The target was Altered inheritance of mitochondria protein 24, mitochondrial.

Target sequence: MYLITTSIEINAPPATVREKFLDFPAISKYSSNGFIRSISPVDPTKPSIELQPGDKLNVCAGYGKMKFSPVVSSNTPSMFSWIGSIPGIFTGEHMFRFEEIPTSGQEQSRTRLVHEERFTGLLSFLMGGGFLASYVGLGEDSRKGFDGFNHDLKSWVEEERTE

Starting minibinder sequence: DDDYAQILIYVLYNGVKDNDEFADEVLKIIAAKVKAVDKNKTPYRYLKAFLLLVHEVKNGKKFDSFDDASDFFYYELDDDDDSLLYEVIKNL

In silico complex, binder last:
């Protein structure tokens, strides 16, 4: 099992961050050159807020080089996630958690965005931080890609607040 | 999902083409896994296709692009003829 985990603090409440993230068409505006290029429901009639576990997505990632169709595994106020697999070989669960950072007084709450992927299966060692993984660098490139997306979303959310 | 194979095809294609040591280790590991799984189950045909991809990238089949490597993978994924697989394994 291998876990890529990143986080960033965003100066907005979790519901606001989640709402901006779920506006998937905006990704091409705020993260046009980033690791995640697009997310869209396979069913174009379903709003992203209404996505349920088992609903299919089209995802373009790897700076535009990888296209795949995972299924939603969670869509709650605190988490949006998807999962895909080659059964027995390779499973990836991609997770966005919108964690509240408590504030005092009248300050608006802030968000710790936790952006992770967990890999399991016979070939998941290719994503690990061991000796073999260092030759490929995909795990490290993915972590840098996650960080970049997190910063892009942060900037997008915080820019709108400063009109 | 066949689409999730794209992640591993990318990893293997880019890791193998410039690194013989990585290629040799990956070939040994995947070959051991192919031998250990039931050939009538889904993991077998995926492991076969990944093994053949690594072998072809390492041994001089020059894919002009990631898309060409991906096309090769899916061709081998659907190919029921294991003769090339057995030849590759025999020479490891």
């Amino acid at each position: 099992m291998y876990l890529i985990t990143t986080s960033i603090e965003i100066n907005a409440p979790p519901a606001t961050v989640r709402e901006k993230f779920l506006d998937f068409p905006a990704i091409s505006k705020y993260s046009s050159n980033g690791f995640i290029r697009s997310i869209s429901p396979v069913d174009p009639t379903k709003p992203s807020i209404e996505l349920q576990p088992g609903d299919k997505l089209n995802v373009c990632a790897g700076y535009g080089k990888m296209k795949f169709s995972p299924v939603v595994s969670s869509n709650t106020p605190s988490m949006f996630s998807w999962i895909g697999s080659i059964p027995g070989i390779f499973t990836g669960e991609h997770m966005f958690r919108f964690e509240e950072i408590p504030t005092s007084g009248q300050e608006q709450s802030r968000t710790r965005l936790v952006h992770e992927e967990r890999f399991t299966g016979l070939l998941s060692f290719l994503m690990g931080g061991g000796f073999l993984a260092s030759y490929v660098g995909l795990g490290e490139d993915s972590r840098k890609g996650f960080d970049g997306f997190n910063h892009d979303l942060k900037s997008w959310v915080e820019e709108e607040r400063t009109e | 999902d066949d689409d999730y194979a794209q992640i591993l095809i990318y990893v293997l294609y880019n890791g193998v083409k410039d690194n013989d040591e990585f290629a040799d280790e990956v070939l040994k590991i995947i070959a051991a896994k192919v031998k250990a799984v039931d050939k009538n189950k889904t993991p077998y045909r995926y492991l076969k296709a990944f093994l053949l991809l690594v072998h072809e990238v390492k041994n001089g089949k020059k894919f002009d692009s990631f898309d060409d490597a991906s096309d090769f993978f899916y061709y081998e994924l659907d190919d029921d003829d294991d003769s090339l697989l057995y030849e590759v394994i025999k020479n490891l």

Nothing was measured in the laboratory: all structures and effects on binding were computed predictions.

## Variant 1: Tyr4Leu and Phe22Met

Together, Tyr4Leu and Phe22Met appeared inconsequential for predicted binding. Tyr4, in the binder's N-terminal loop, had lain against target Phe68, Pro70, Gly84, Ser85, Phe90 and Gly92 and hydrogen-bonded to Trp82. Leucine reached only the target's Gly84 to Ile86 stretch. In binder helix 2, Phe22 had met target Leu126, Leu132, Tyr135 and Val136, of which methionine kept just Leu132.

Both replacements were hydrophobic, which may have softened the loss of the rings, although their separate effects were unknown. The starting design was retained.

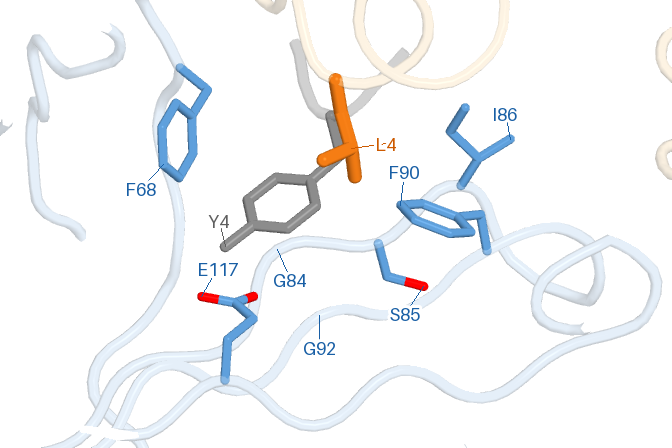
Tyr4Leu, with the old side chain in gray, the new one in orange and target residues, including Phe68, Gly84, Ser85, Ile86 and Phe90, in blue. These views use one predicted model apiece and draw its polar contacts as dashes; the text goes by what most predictions agree on, which may be fewer bonds.

## Variant 2: Glu25Ala

With Glu25Ala engineered into the binder, the target was predicted to find it an essentially unchanged partner. Glu25 in helix 2 had rested against target Leu132, whereas alanine made no lasting contact. Binder Phe22 also lost touch with that leucine, suggesting that these contacts contributed little in this design. The mutation was not kept.

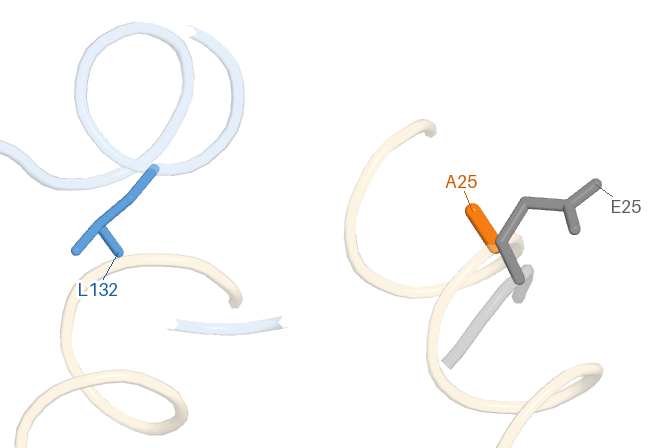
Glu25Ala beside target Leu132.

## Variant 3: Glu21Ser

Given Glu21Ser, the variant was expected to roughly equal the starting design in binding. The shorter side chain gave up a hydrogen bond from helix 2 to target Tyr135, and binder Asn19 lost contact with the same ring. Surface hydrogen bonds compete with water, which might explain why this one was dispensable. The starting design remained the best so far.

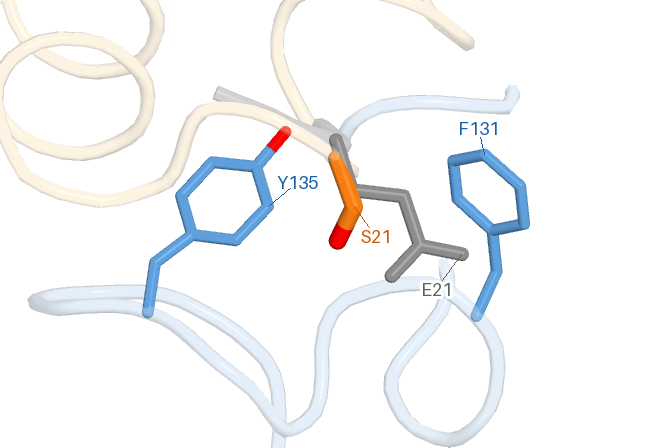
Glu21Ser with target Phe131 and Tyr135.

## Variant 4: Asp1Val

Asp1Val likely made a better binder than the starting design, according to the prediction. The N-terminal aspartate had only grazed target Ser69, and valine had no stable partner on the target. Elsewhere, binder Leu8 gained contact with target Leu126, while binder Glu25 left target Leu132.

These contacts did not clearly explain the gain. Removing a negative charge from a run of three aspartates may have changed how the loop settled. Asp1Val was carried forward.

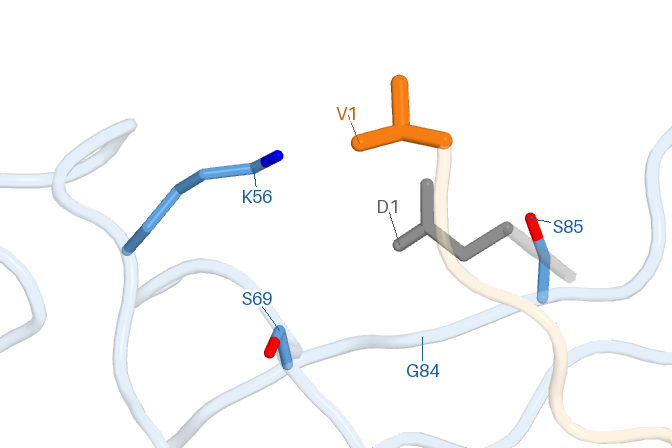
Asp1Val with target Lys56, Ser69, Gly84 and Ser85.

## Variant 5: Tyr4Asn and Pro43Lys

Under Tyr4Asn and Pro43Lys, the computed affinity moved upward from the best design so far. Asparagine gave up the tyrosine's contacts with target Pro70, Phe90 and Gly92 but stayed against Phe68, Gly84 and Ser85. It also hydrogen-bonded to the backbone of target Ser69 and Ser85, a role that suits an amide able to both donate and accept. Nearby, binder Ile7 gained contact with target Phe68 and Gly84.

In helix 3, Lys43 touched target Gly88 and Ile89, just as proline had. The new hydrogen bonds offered a plausible explanation, but neither mutation was tested alone, so the credit belonged to the pair. Both were kept.

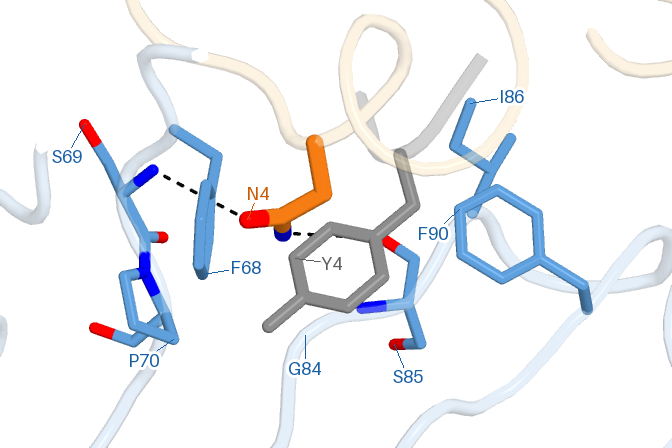
Tyr4Asn among target Phe68, Ser69, Pro70, Gly84, Ser85 and Phe90.

## Variant 6: Tyr10Phe

The computed verdict on Tyr10Phe was a probable loss in affinity. Tyr10 in helix 1 had sat against target Gly62 and Met66, and phenylalanine kept both while adding Lys65. However, binder Asn4 parted from target Phe68, and binder Gln6 lost its hydrogen bond to the backbone of target Lys67.

Since only a hydroxyl had been removed, a polar tip on the ring seemed useful beside this target loop. Tyr10 stayed.

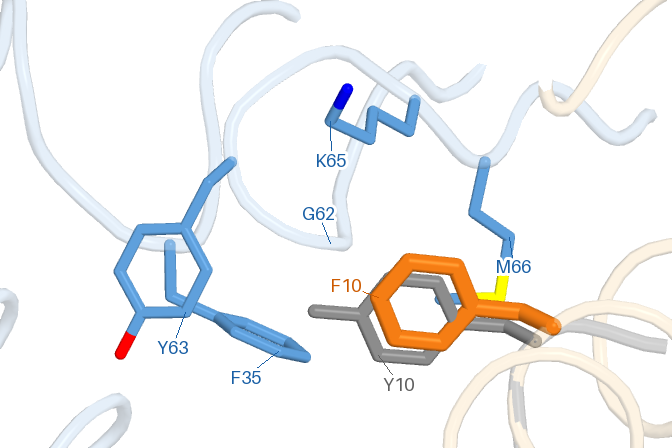
Tyr10Phe near target Gly62, Tyr63, Lys65 and Met66.

## Variant 7: Ala5Ile

Ala5Ile appeared severely detrimental to predicted binding. Ala5 in helix 1 had only brushed target Ile86, yet with isoleucine the binder could not be placed reliably on the target. There were therefore no new contacts to interpret. A bulky, beta-branched residue may have crowded the site or disturbed the start of the helix, and alanine was retained.

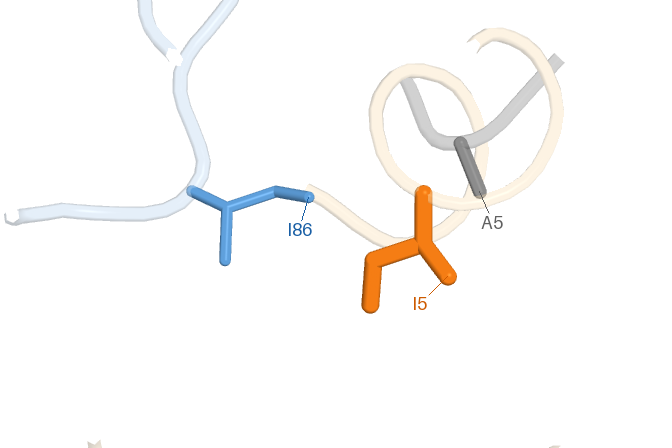
Ala5Ile with target Ile86.

## Variant 8: Ala5Ser and Asn19Val

With Ala5Ser and Asn19Val built in, the binder was modelled as a far looser partner than the best design so far. Beforehand, Ala5 had lightly touched target Ile86, and Asn19, in the loop after helix 1, had leaned on target Tyr135. Afterward, no trustworthy bound arrangement emerged.

Serine favors helices less than alanine does, and valine poorly tolerates some loop conformations open to asparagine. Either mutation could have been responsible, and both were dropped.

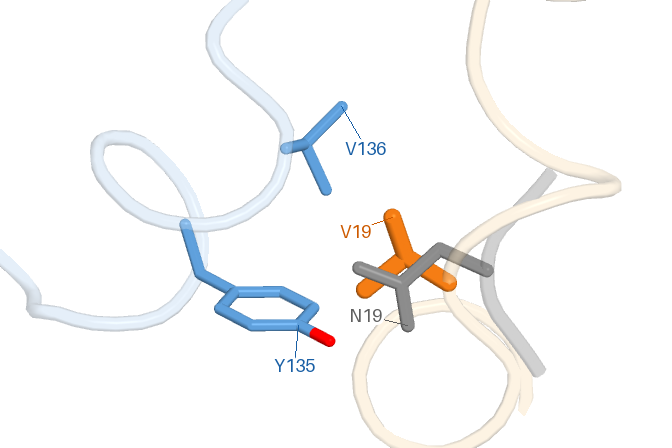
Asn19Val near target Tyr135 and Val136, with the variant superimposed on the earlier design's pose.

## Variant 9: Tyr46Leu

Given Tyr46Leu, the variant was expected to bind far less well than the best design so far. Both side chains reached from helix 3 to target Ile86 and Ile89. The contacts changed near the binder's N-terminus instead: Asp3 engaged target Phe68 and Ser69, Asn4 left target Phe68, and Gln6 lost its hydrogen bond to target Lys67.

The unchanged local partners did not explain so large a loss, though a broad ring may have covered the isoleucines better than leucine could. Tyr46 was kept.

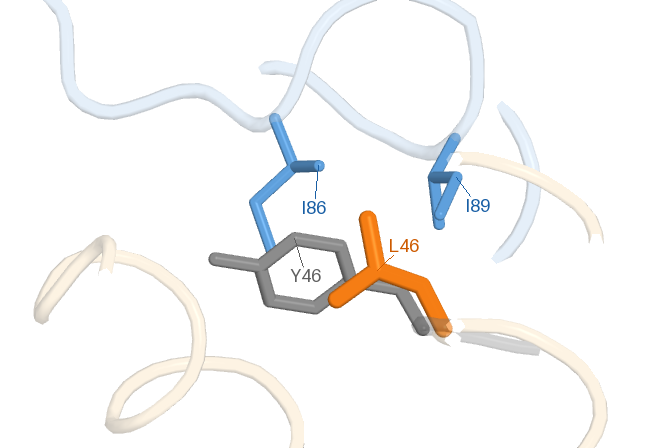
Tyr46Leu beside target Ile86 and Ile89.

## Variant 10: Lys33Arg and Phe50Tyr

Lys33Arg with Phe50Tyr gave a binder predicted to be on par with the best design so far. In helix 2, arginine preserved the lysine's positive charge and its contacts with target Leu122 and Phe125. In helix 3, tyrosine kept the phenylalanine's contact with target Ile86 but lost Ile89.

Some hydrophobic contacts elsewhere also disappeared, including that of binder Val11 with target Leu123. The conservative chemistry probably made the pair tolerable, but neither mutation was adopted.

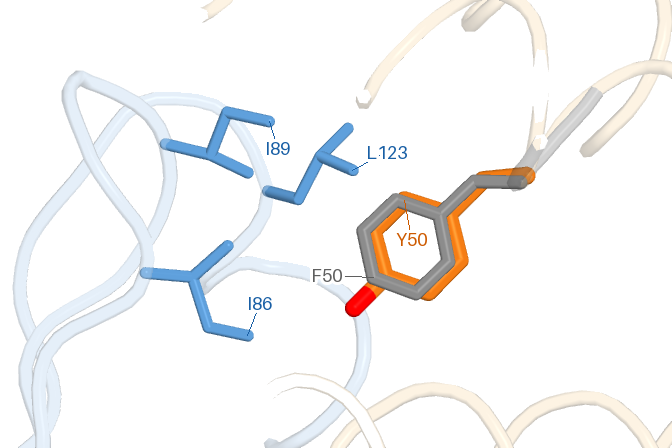
Phe50Tyr with target Ile86, Ile89 and Leu123.

## Variant 11: Ile7Arg

Under Ile7Arg, the modelled affinity moved downward. Ile7 in helix 1 had nestled among target Met66, Phe68, Gly84 and Phe90. Arginine kept Met66 and Phe90, reached target Phe119, and formed a salt bridge with Glu117 and a hydrogen bond with Ser142. Meanwhile, binder Asn4 lost its hydrogen bonds to the backbone of target Ser69 and Ser85.

The new polar interactions apparently did not repay that disruption and the cost of bringing a charge into largely hydrophobic surroundings. The mutation was discarded.

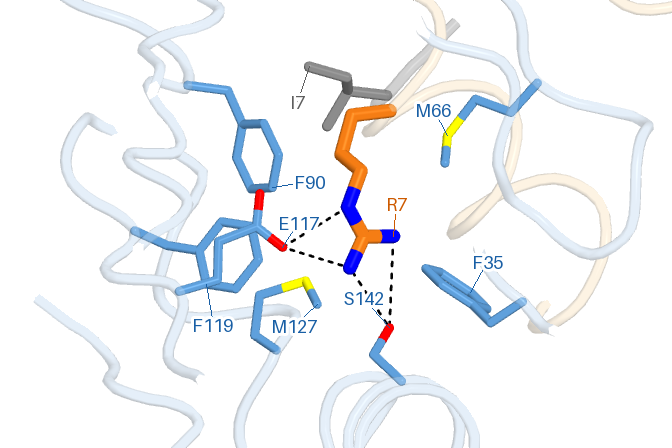
Ile7Arg among target Met66, Phe90, Glu117, Phe119 and Ser142.

## Variant 12: Val1Ile and Asp3Asn

For Val1Ile with Asp3Asn, the prediction pointed to a large loss in affinity. Both positions lay in the binder's N-terminal loop. Ile1 lacked the valine's faint contact with target Ser69, and position 3 went from skimming target Phe68 and Ser69 to skimming Lys67 and Phe68.

Such marginal contacts could not readily account for the result. The effect may have been indirect, since binder Asn4, Gln6 and Ile7 lost contacts while Ala5, Tyr10 and Leu47 gained others. Neither mutation was carried forward.

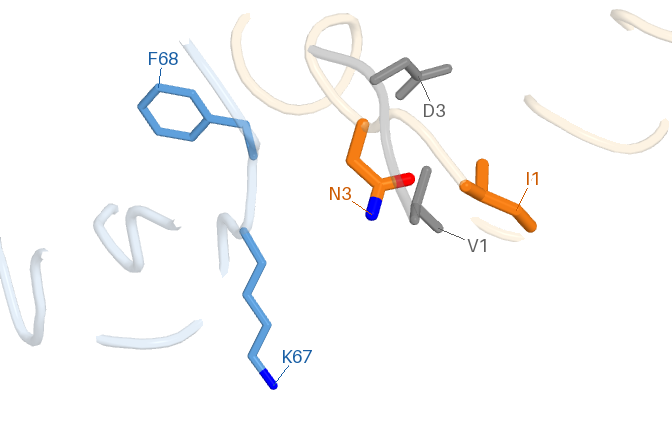
Asp3Asn and Val1Ile with target Lys67 and Phe68.

## Variant 13: Ile7Phe

Ile7Phe appeared strongly detrimental to computed binding. The ring retained target Met66 and Phe90 but exchanged Phe68 and Gly84 for Phe119 and Met127. Along the same helix, binder Gln6 lost its hydrogen bond to target Lys67, and binder Tyr10 traded target Gly62 for Lys65.

Hydrophobicity alone was evidently not enough. Arginine and phenylalanine were both larger than isoleucine and both abandoned target Phe68 and Gly84, suggesting that the site favored a compact, branched shape. Ile7 stayed.

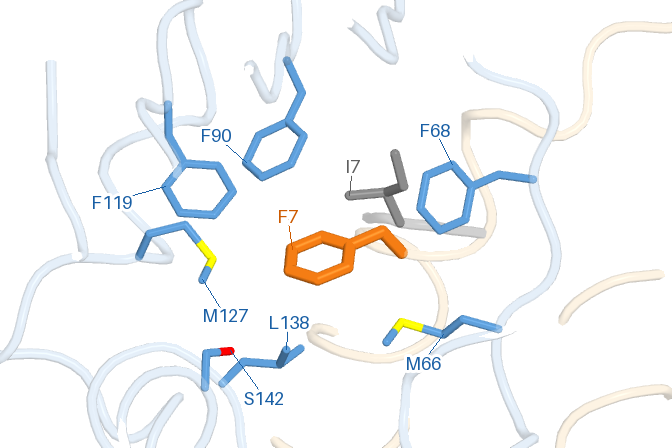
Ile7Phe among target Met66, Phe68, Phe90, Phe119 and Met127.

## Variant 14: Ile30Phe

With Ile30Phe introduced, the target was expected to hold the binder about as tightly as the best design so far. Either side chain reached from helix 2 to target Leu122, so there seemed to be room for a ring but no reward for it. The mutation was not kept.

Binder Asp3 gained contacts with target Phe68 and Ser69, while Asn4 lost its own. The hydrogen bond from binder Gln6 to target Lys67 also vanished, a caution against blaming earlier losses on that bond alone.

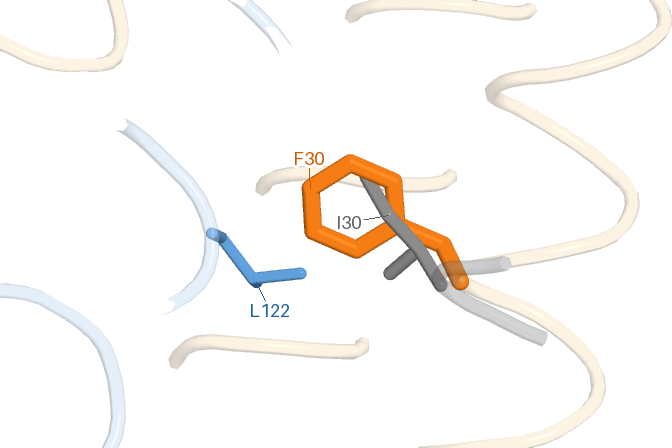
Ile30Phe beside target Leu122.

## Variant 15: Val11Pro

Given Val11Pro, the variant was expected to surpass the best design so far in binding. Val11 in helix 1 had contacted target Leu123, Met127 and Leu138, and proline kept only Met127. Its binder neighbors gained, however: Ile7 reached target Leu123, Leu8 reached target Leu126, and Tyr10 reached target Lys65.

Proline lacks a backbone amide hydrogen and usually disrupts helices. Here it may have adjusted helix 1 so that the preceding residues sat more snugly. Val11Pro was carried forward.

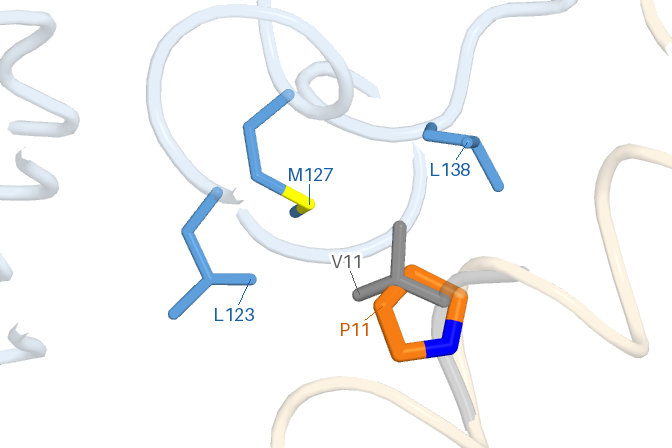
Val11Pro with target Leu123, Met127 and Leu138.

## Variant 16: Phe22Lys

The predicted result of Phe22Lys was a loss in affinity. From helix 2, the phenylalanine had covered a hydrophobic patch formed by target Leu126, Leu132, Ala133, Val136 and Leu138. Lysine found no stable contact, and binder Ile7 and Leu8 lost some of their packing too.

Methionine had been tolerated here alongside Tyr4Leu, so the charge was a likelier problem than the missing ring alone. Phe22 was retained.

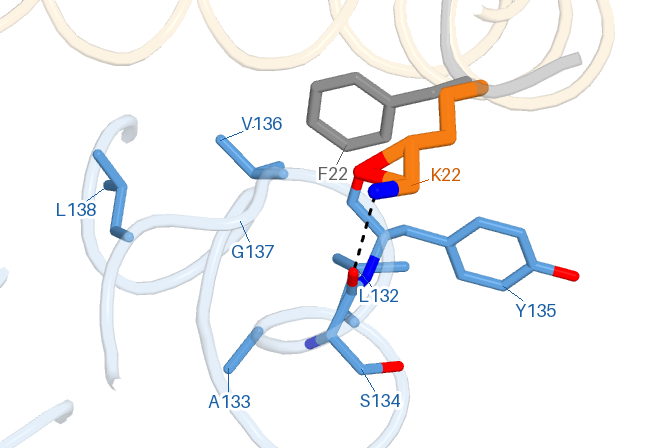
Phe22Lys beside the target segment from Leu132 to Leu138.

## The final design

The best design overall carried Asp1Val, Tyr4Asn, Val11Pro and Pro43Lys. It was predicted to bind far better than the starting design, with a confidently modelled interface.

Final sequence: VDDNAQILIYPLYNGVKDNDEFADEVLKIIAAKVKAVDKNKTKYRYLKAFLLLVHEVKNGKKFDSFDDASDFFYYELDDDDDSLLYEVIKNL

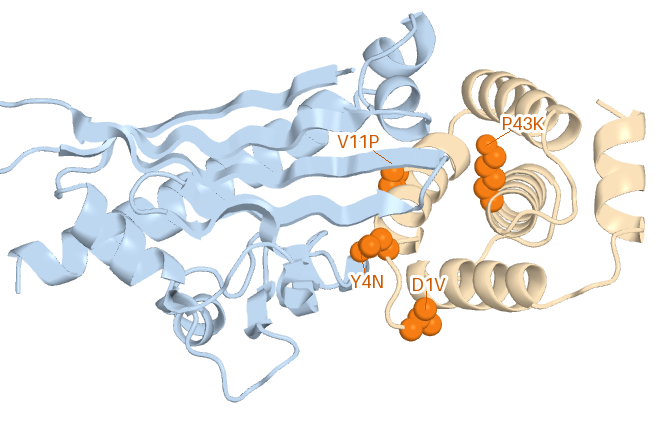
The whole final complex, with the target in pale blue, the binder in pale orange and the side chains that differ from the start as orange spheres.

## What the predictions favored

The predictions favored a well-fitted hydrophobic face. It needed a compact, branched residue at binder position 7 against target Met66, Phe68 and Phe90, a large nonpolar residue at 22 against the patch around target Leu132, and tyrosine rather than leucine at 46 against target Ile86 and Ile89. Binder Leu8 and Phe50 extended this face, and proline was preferred over valine at 11.

The favored polar groups bonded to the target's backbone: binder Asn4 to Ser69 and Ser85, Gln6 to Lys67, and Tyr10 to Gly62. The benefit of Asn4 was seen only together with Lys43. At position 1, valine was preferred over aspartate, while the mutations tried at 21, 25, 30, 33 and 50 made little difference.

The predictions argued against positive charge at 7 or 22, extra bulk at 5 or 7, and removal of the Tyr10 hydroxyl. They also disfavored Ala5Ser paired with Asn19Val and Val1Ile paired with Asp3Asn, so even positions at the fringe of the interface called for care.